Designing a nanobody against an IrrE N-terminal-like domain-containing protein

The target is an IrrE N-terminal-like domain-containing protein from Pseudomonadota.

Target sequence: MSQAKQLLERHWNGRLPVDPKAIAEKAGVRVIADGSLAVQGLSGMFDIEDGTPTIRYNPNEPRARQRFTIGHEIGHFVLDHGRAYRDPVANFSARSFNPVEAAANRFAACLLMPADAIEDAIKESSNPTVSGLAEAFGVSELAMKYRLINLGWLRG

Starting nanobody: QVQLQESGGGLVQPGGSLRLSCAASGRTSSDRFMGWFRQAPGKGREFVASIGLLIVFTDYTDSVKGRFTISRDNAKNTMYLQMNNLKPEDTATYYCARFRPDPGNPGGWTESHWGQGTQVTVSS

Backbone model:
């Protein structure tokens, strides 16, 4: 069972879109909107601040990106990664491969787009589309497309 | 067991159009998408286009974007490939296929059924 699935079983209220801020807070992680990240060109960060696990995110980004950033930083907390800054261009870009960031991205995708919830959404819809699923799950169409390819619903 | 039957191939002049059909018969499997592949003499099969069986989503190889359109009619259990502005490079045997996720390769797929192929020849 993946660490994202375990976290969802403990803290998710079962409603879509998944609320990563609520899940983080129930897991003992502070989540703070930090406008200074925008000036630095950063989407988010995770660090231990005065002994408290803390996620900061850029509130000036679109809501779907903010949600993915929070899920990504929860990934760093759960996978016991150190402090890191997140470059907005690098969030979905493969300029250079970084296994730590790739693991956090996979975690965020699993957290925000649970496989069972995607299957249920597809079965309950008469004409499911990538854009409709992305809207229902509160993620970008690109993130949903990659998730659907990874789960075997689309060809890459 | 699913059987796939292609039709609609033929000889056309450059710039012409053809519409390929792929009729499926037999029992439906857990396949997730259908697609068209083509094979020119002396070459391997190359992906042309795909369409989701459950999710409304299409994909195309770069060389056919804007010229080819894949579609399906679920009531007739038939997939189509509308090929416009055909070029000599499009000459090949065109195969339809059904696909499912490859359990041994995450993000990959494996073919479950192939049609027999239909010849498309673009020549003056």
């Amino acid at each position: 069972m993946s660490q994202a699935k375990q976290l969802l079983e403990r803290h998710w209220n079962g409603r879509l879109p998944v609320d990563p801020k609520a899940i983080a807070e129930k897991a003992g992680v502070r989540v703070i909107a930090d406008g200074s990240l925008a000036v630095q060109g950063l989407s988010g960060m995770f660090d231990i601040e005065d002994g408290t696990p803390t996620i900061r995110y850029n509130p000036n980004e679109p809501r779907a990106r903010q949600r993915f950033t929070i899920g990504h930083e929860i990934g760093h907390f759960v996978l016991d990664h150190g402090r890191a800054y997140r470059d907005p261009v690098a969030n979905f870009s493969a300029r250079s491969f970084n296994p730590v960031e790739a693991a956090a991205n996979r975690f965020a995708a699993c957290l925000l787009m649970p496989a069972d919830a995607i299957e249920d959404a597809i079965k309950e819809s008469s004409n499911p589309t990538v854009s409709g699923l992305a809207e229902a799950f509160g993620v970008s169409e690109l993130a949903m497309k990659y998730r659907l390819i990874n789960l075997g619903w689309l060809r890459g | 067991q699913v059987q796939l039957q292609e039709s609609g191939g033929g000889l056309v002049q450059p710039g012409g159009s053809l519409r390929l059909s792929c009729a499926a018969s037999g029992r439906t499997s857990s396949d997730r998408f259908m697609g068209w592949f083509r094979q020119a003499p002396g070459k391997g099969r190359e992906f042309v286009a795909s369409i989701g069986l459950l999710i409304v989503f299409t994909d195309y190889t770069d060389s056919v974007k804007g010229r080819f359109t894949i579609s399906r009619d679920n009531a007739k259990n038939t997939m189509y490939l509308q090929m416009n502005n055909l070029k000599p490079e499009d000459t090949a045997t065109y195969y339809c296929a059904r696909f499912r996720p490859d359990p041994g390769n995450p993000g990959g797929w494996t073919e479950s059924h192939w049609g027999q192929g239909t010849q498309v020849t673009v020549s003056s």

Every structure here, and every gain, loss or tie in binding, is a computed estimate rather than a measurement.

1. How would F33M, in the nanobody's CDR1, change the interaction with the target? It is predicted to weaken it. F33 rests against the target's L154 and R155, in the loop that ends the chain, whereas the mutant cannot be placed with confidence. In these surroundings, a flexible methionine may steady the loop less well than a rigid ring. The starting nanobody remains the working design.

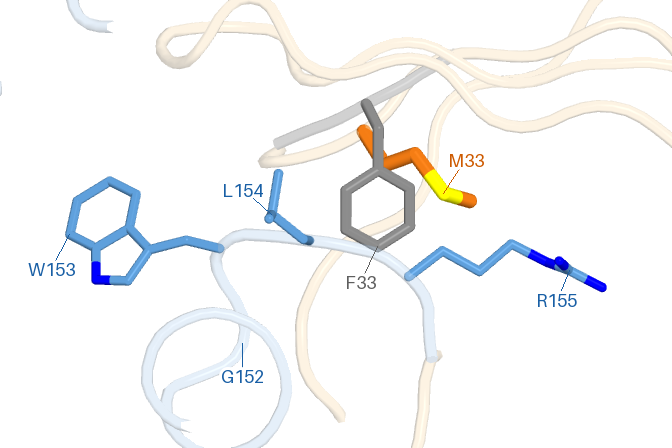
F33M beside target G152, W153, L154 and R155, with the old side chain gray, the new one orange and target residues blue. The close-ups each come from a single predicted structure, whose polar contacts are dashed; the text counts only contacts that most of the models share.

2. How would you characterise the impact of F33Y on the bound state? The modelled bound state is destabilised. Tyrosine keeps the ring that meets target L154 and R155, yet no reliable binding arrangement emerges. Its added hydroxyl may be hard to accommodate there.

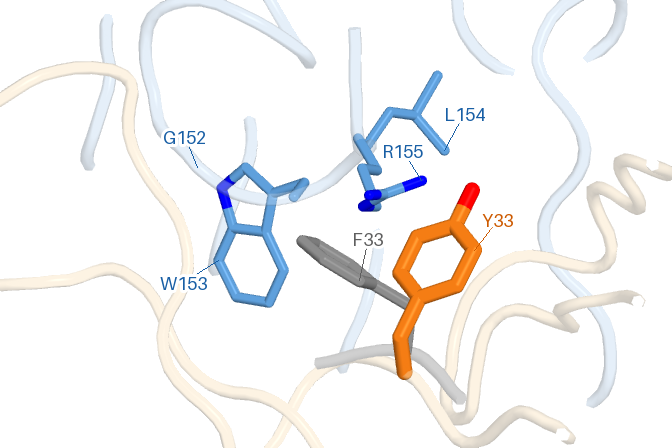
F33Y with target residues G152 through R155.

3. Would the F57L mutant outcompete the working design for the target? No, it is expected to lose. F57, in CDR2, lies against the target's helix residue K145 and loop residue L154. With leucine, the nanobody's placement becomes uncertain, perhaps because a smaller, branched side chain bridges the two less well.

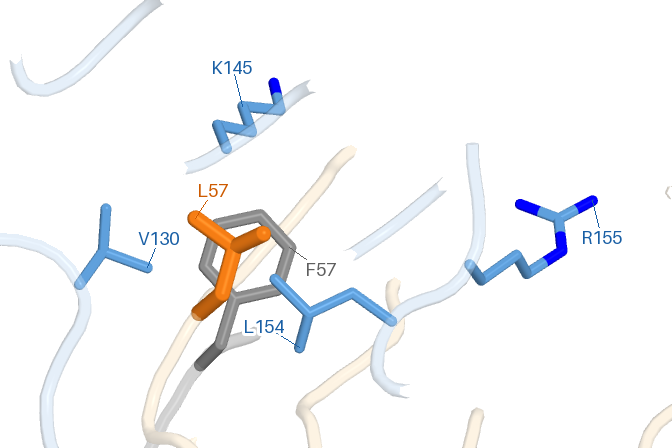
F57L near target V130, K145, L154 and R155.

4. Would R32E hurt the nanobody's grip on the target? Yes, predicted binding weakens. R32, in CDR1, hydrogen-bonds to the backbone of target G152 and leans on W153. The mutant gives no dependable complex. One possible reason is that a negatively charged glutamate is a poor partner for backbone carbonyl oxygens.

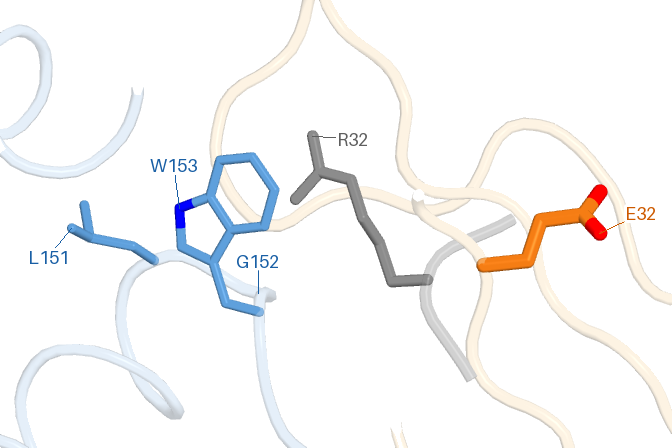
R32E, laid onto the working design's pose, beside target L151, G152 and W153.

5. What would F33N do to the interaction? It would weaken it, according to the prediction. A short, polar amide replaces the ring that meets target L154 and R155, and no clear binding position is found. Asparagine probably offers too little nonpolar surface for this patch.

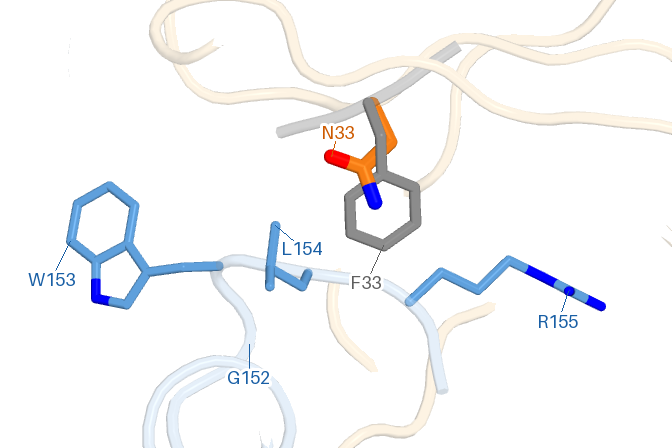
F33N, overlaid on the working design's pose, with target G152 through R155.

6. How does I55V affect the bound state? The computed complex is less stable. I55, in CDR2, nestles among the target's I122, P128, T129, L148, W153 and L154, a largely hydrophobic cluster. Valine is only one carbon smaller and may underfill the site, though the mutant's structure is too uncertain to confirm this.

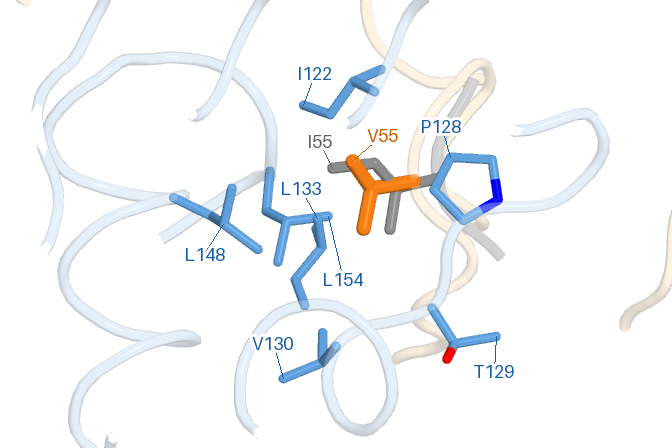
I55V among target I122, P128, T129, V130, L133, L148 and L154.

7. Would R32G+V56L beat the working design to the target? No, it is predicted to lose. Glycine removes the side chain that reaches target G152 and W153. The nanobody's V56 shares a backbone-to-backbone hydrogen bond with target P128, which leucine could in principle keep. The mutant has no trustworthy bound structure, and neither substitution can be blamed alone.

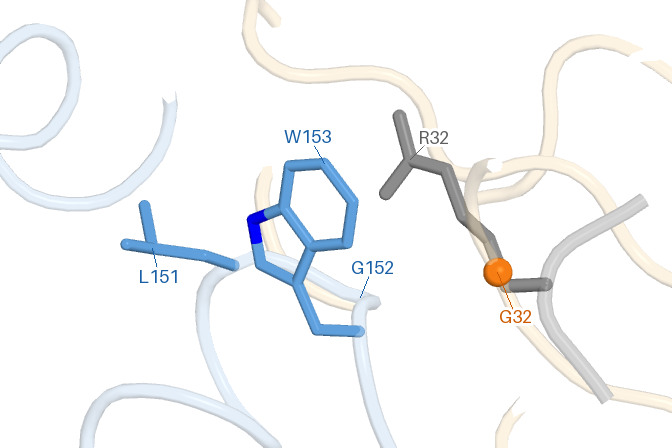
The R32G substitution beside target L151, G152 and W153.

8. Would F33Q loosen the nanobody's hold? Yes, binding is expected to weaken. Glutamine reaches farther than asparagine, but the way the mutant binds is again unresolved. A polar tip may be a poor match for target L154 and the hydrocarbon stem of R155.

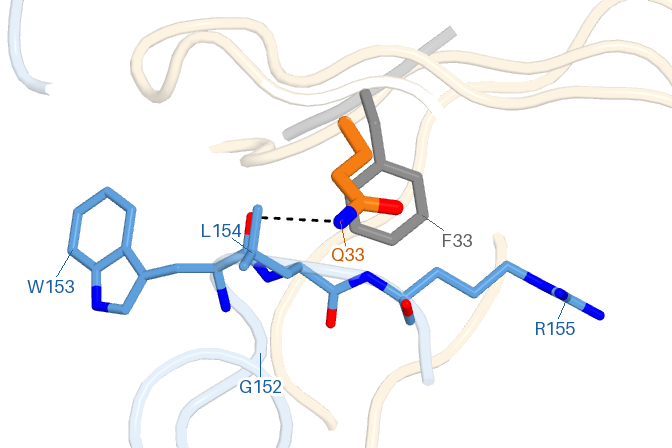
F33Q alongside target G152, W153, L154 and R155.

9. How would R32Y alter the interaction with the target? The modelled interaction weakens. Arginine's contacts with target G152 and W153 give way to a complex of uncertain geometry. Tyrosine can donate a hydrogen bond, but its stiff, bulky ring may not present the hydroxyl where the loop can use it.

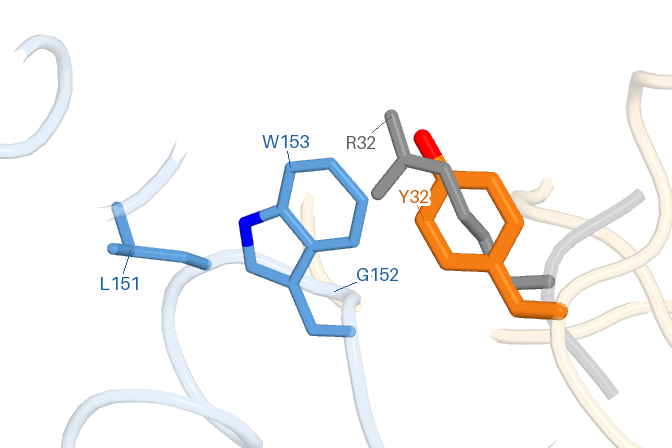
R32Y next to target L151, G152 and W153.

10. What is the impact of F57K on the bound state? It is predicted to be destabilising. The ring against target K145 and L154 is gone, and no convincing placement results. Lost aromatic surface and repulsion between the two lysines are both plausible causes. The working design is still the starting nanobody.

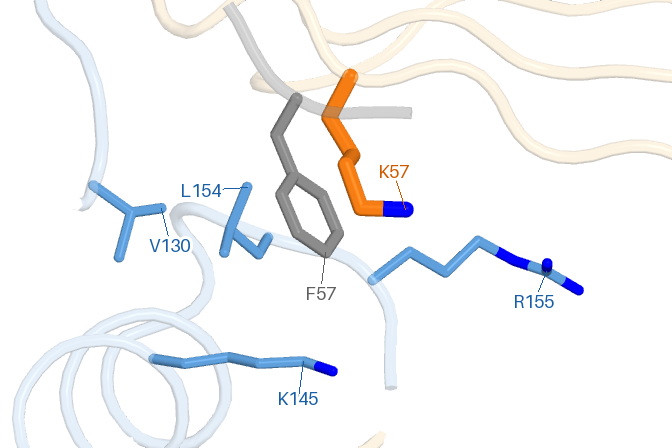
F57K with target V130, K145, L154 and R155.

11. Would F57Y outcompete the working design? Yes, the prediction suggests it would. Y57 keeps the contact with target L154 but loses the one with K145, while the nanobody's V56 gains a contact with target N127. Keeping a ring may be what separates tyrosine from leucine and lysine. No hydrogen bond from the hydroxyl appears, so its advantage over phenylalanine may come from a small shift of CDR2. F57Y joins the working design.

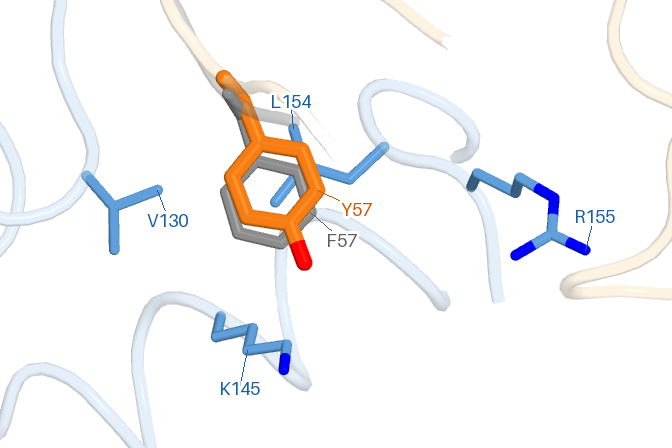
F57Y beside target V130, K145, L154 and R155.

12. Would R32T hurt the nanobody's grip? No, predicted binding holds about steady. Like arginine, threonine hydrogen-bonds to the backbone of target G152 and touches W153. This suggests that, with Y57 present, those contacts matter more than length or positive charge. With no clear gain, the working design keeps R32.

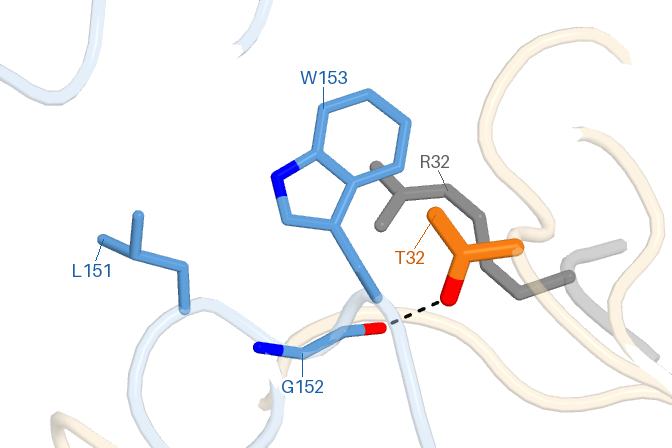
R32T near target L151, G152 and W153.

13. How would S50E+L54A, both in CDR2, change the interaction? They are predicted to strengthen it. S50 only grazes target R155, whereas E50 forms a salt bridge with it. A54 still touches target W153, as L54 does. Elsewhere, R155 loses its salt bridge to the nanobody's D59 and its contact with F47, and the nanobody's I55 parts from target T129. E50 may be a better-placed partner for R155, but the gain belongs to the pair, and both are carried forward.

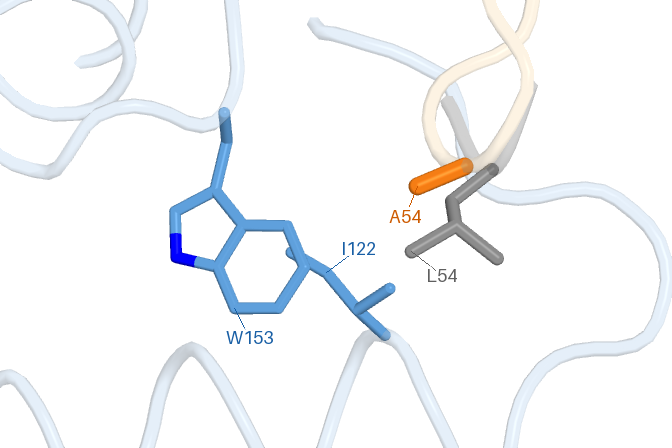
The L54A substitution with target I122 and W153.

14. How would you characterise the effect of A54Y on the bound state? Its computed stability is essentially unaltered. Tyrosine keeps the contact with target W153 and adds one with I122. Extra bulk here seems to be tolerated without reward, so A54 stays.

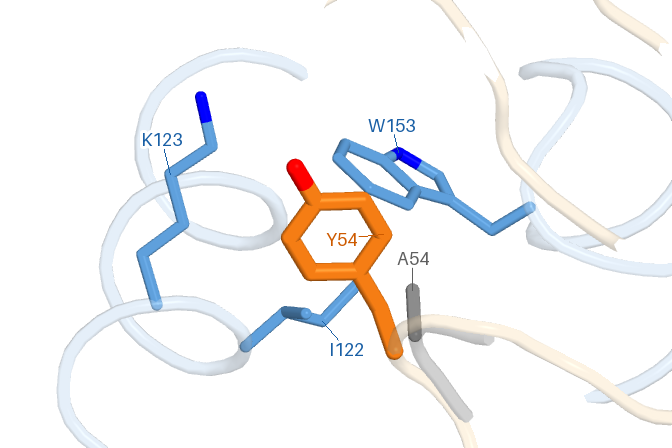
A54Y near target I122, K123 and W153.

15. Would F33M, made in the current working design, outcompete it for the target? Yes, and by a large predicted margin. M33 keeps the contacts with target L154 and R155 but gives up the one F33 now makes with W153. The nanobody's R32 gains a hydrogen bond to the backbone of target L151 and settles against G152, while framework residue F47 regains target R155. The nanobody's I55 loses target W153, and its W109 loses target G152 and L154. The same substitution is unfavourable in the first mutant, so its value depends on some or all of F57Y, S50E and L54A. Methionine's flexibility may let the altered interface settle around the target loop. F33M is kept.

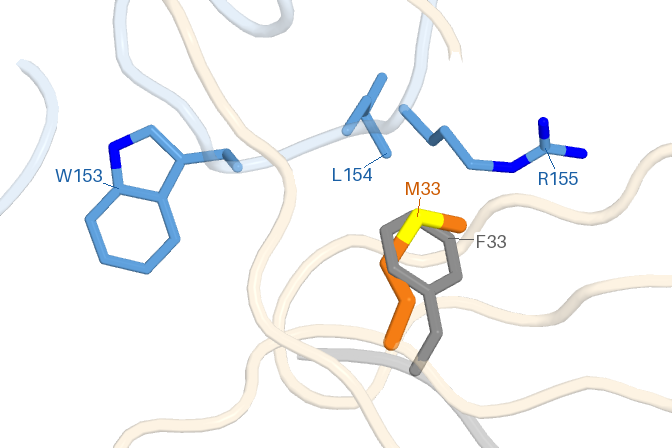
F33M beside target W153, L154 and R155.

The best design overall carries F33M+S50E+L54A+F57Y. Its interface is modelled with confidence, and it is predicted to bind far better than the starting nanobody.

Final nanobody: QVQLQESGGGLVQPGGSLRLSCAASGRTSSDRMMGWFRQAPGKGREFVAEIGLAIVYTDYTDSVKGRFTISRDNAKNTMYLQMNNLKPEDTATYYCARFRPDPGNPGGWTESHWGQGTQVTVSS

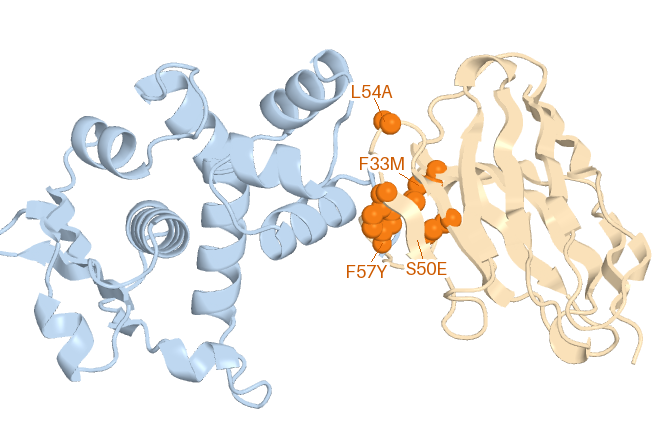
The final complex, with the target pale blue, the nanobody pale orange and side chains that differ from the start as orange spheres.

The predictions favour a binder that wraps the target's loop from G152 to R155 and fills the hydrophobic patch beside it. Nanobody I55 occupies that patch, against target I122, L148 and L154, while the backbone of nanobody V56 pairs with target P128. Position 57 does best with an aromatic ring, preferably tyrosine, which meets both K145 and L154 of the target in the final complex.

Position 32 suits a hydrogen-bond donor that fits against the backbone of target G152, with arginine and threonine about level where compared. Glutamate at 50, tested only together with alanine at 54, answers the charge of target R155. The nanobody's F47 and CDR3 residues F99, P101, G107 and W109 also gather around that arginine. Position 54 accepts alanine or tyrosine about equally. Position 33 favours a nonpolar side chain: phenylalanine at the start, methionine once the CDR2 substitutions are present.

In the starting nanobody, at least, the predictions argue against polar groups at 33, glutamate or tyrosine at 32, valine at 55, and leucine or lysine at 57. They also caution against discarding a substitution for good, since it can fare differently once its neighbours change.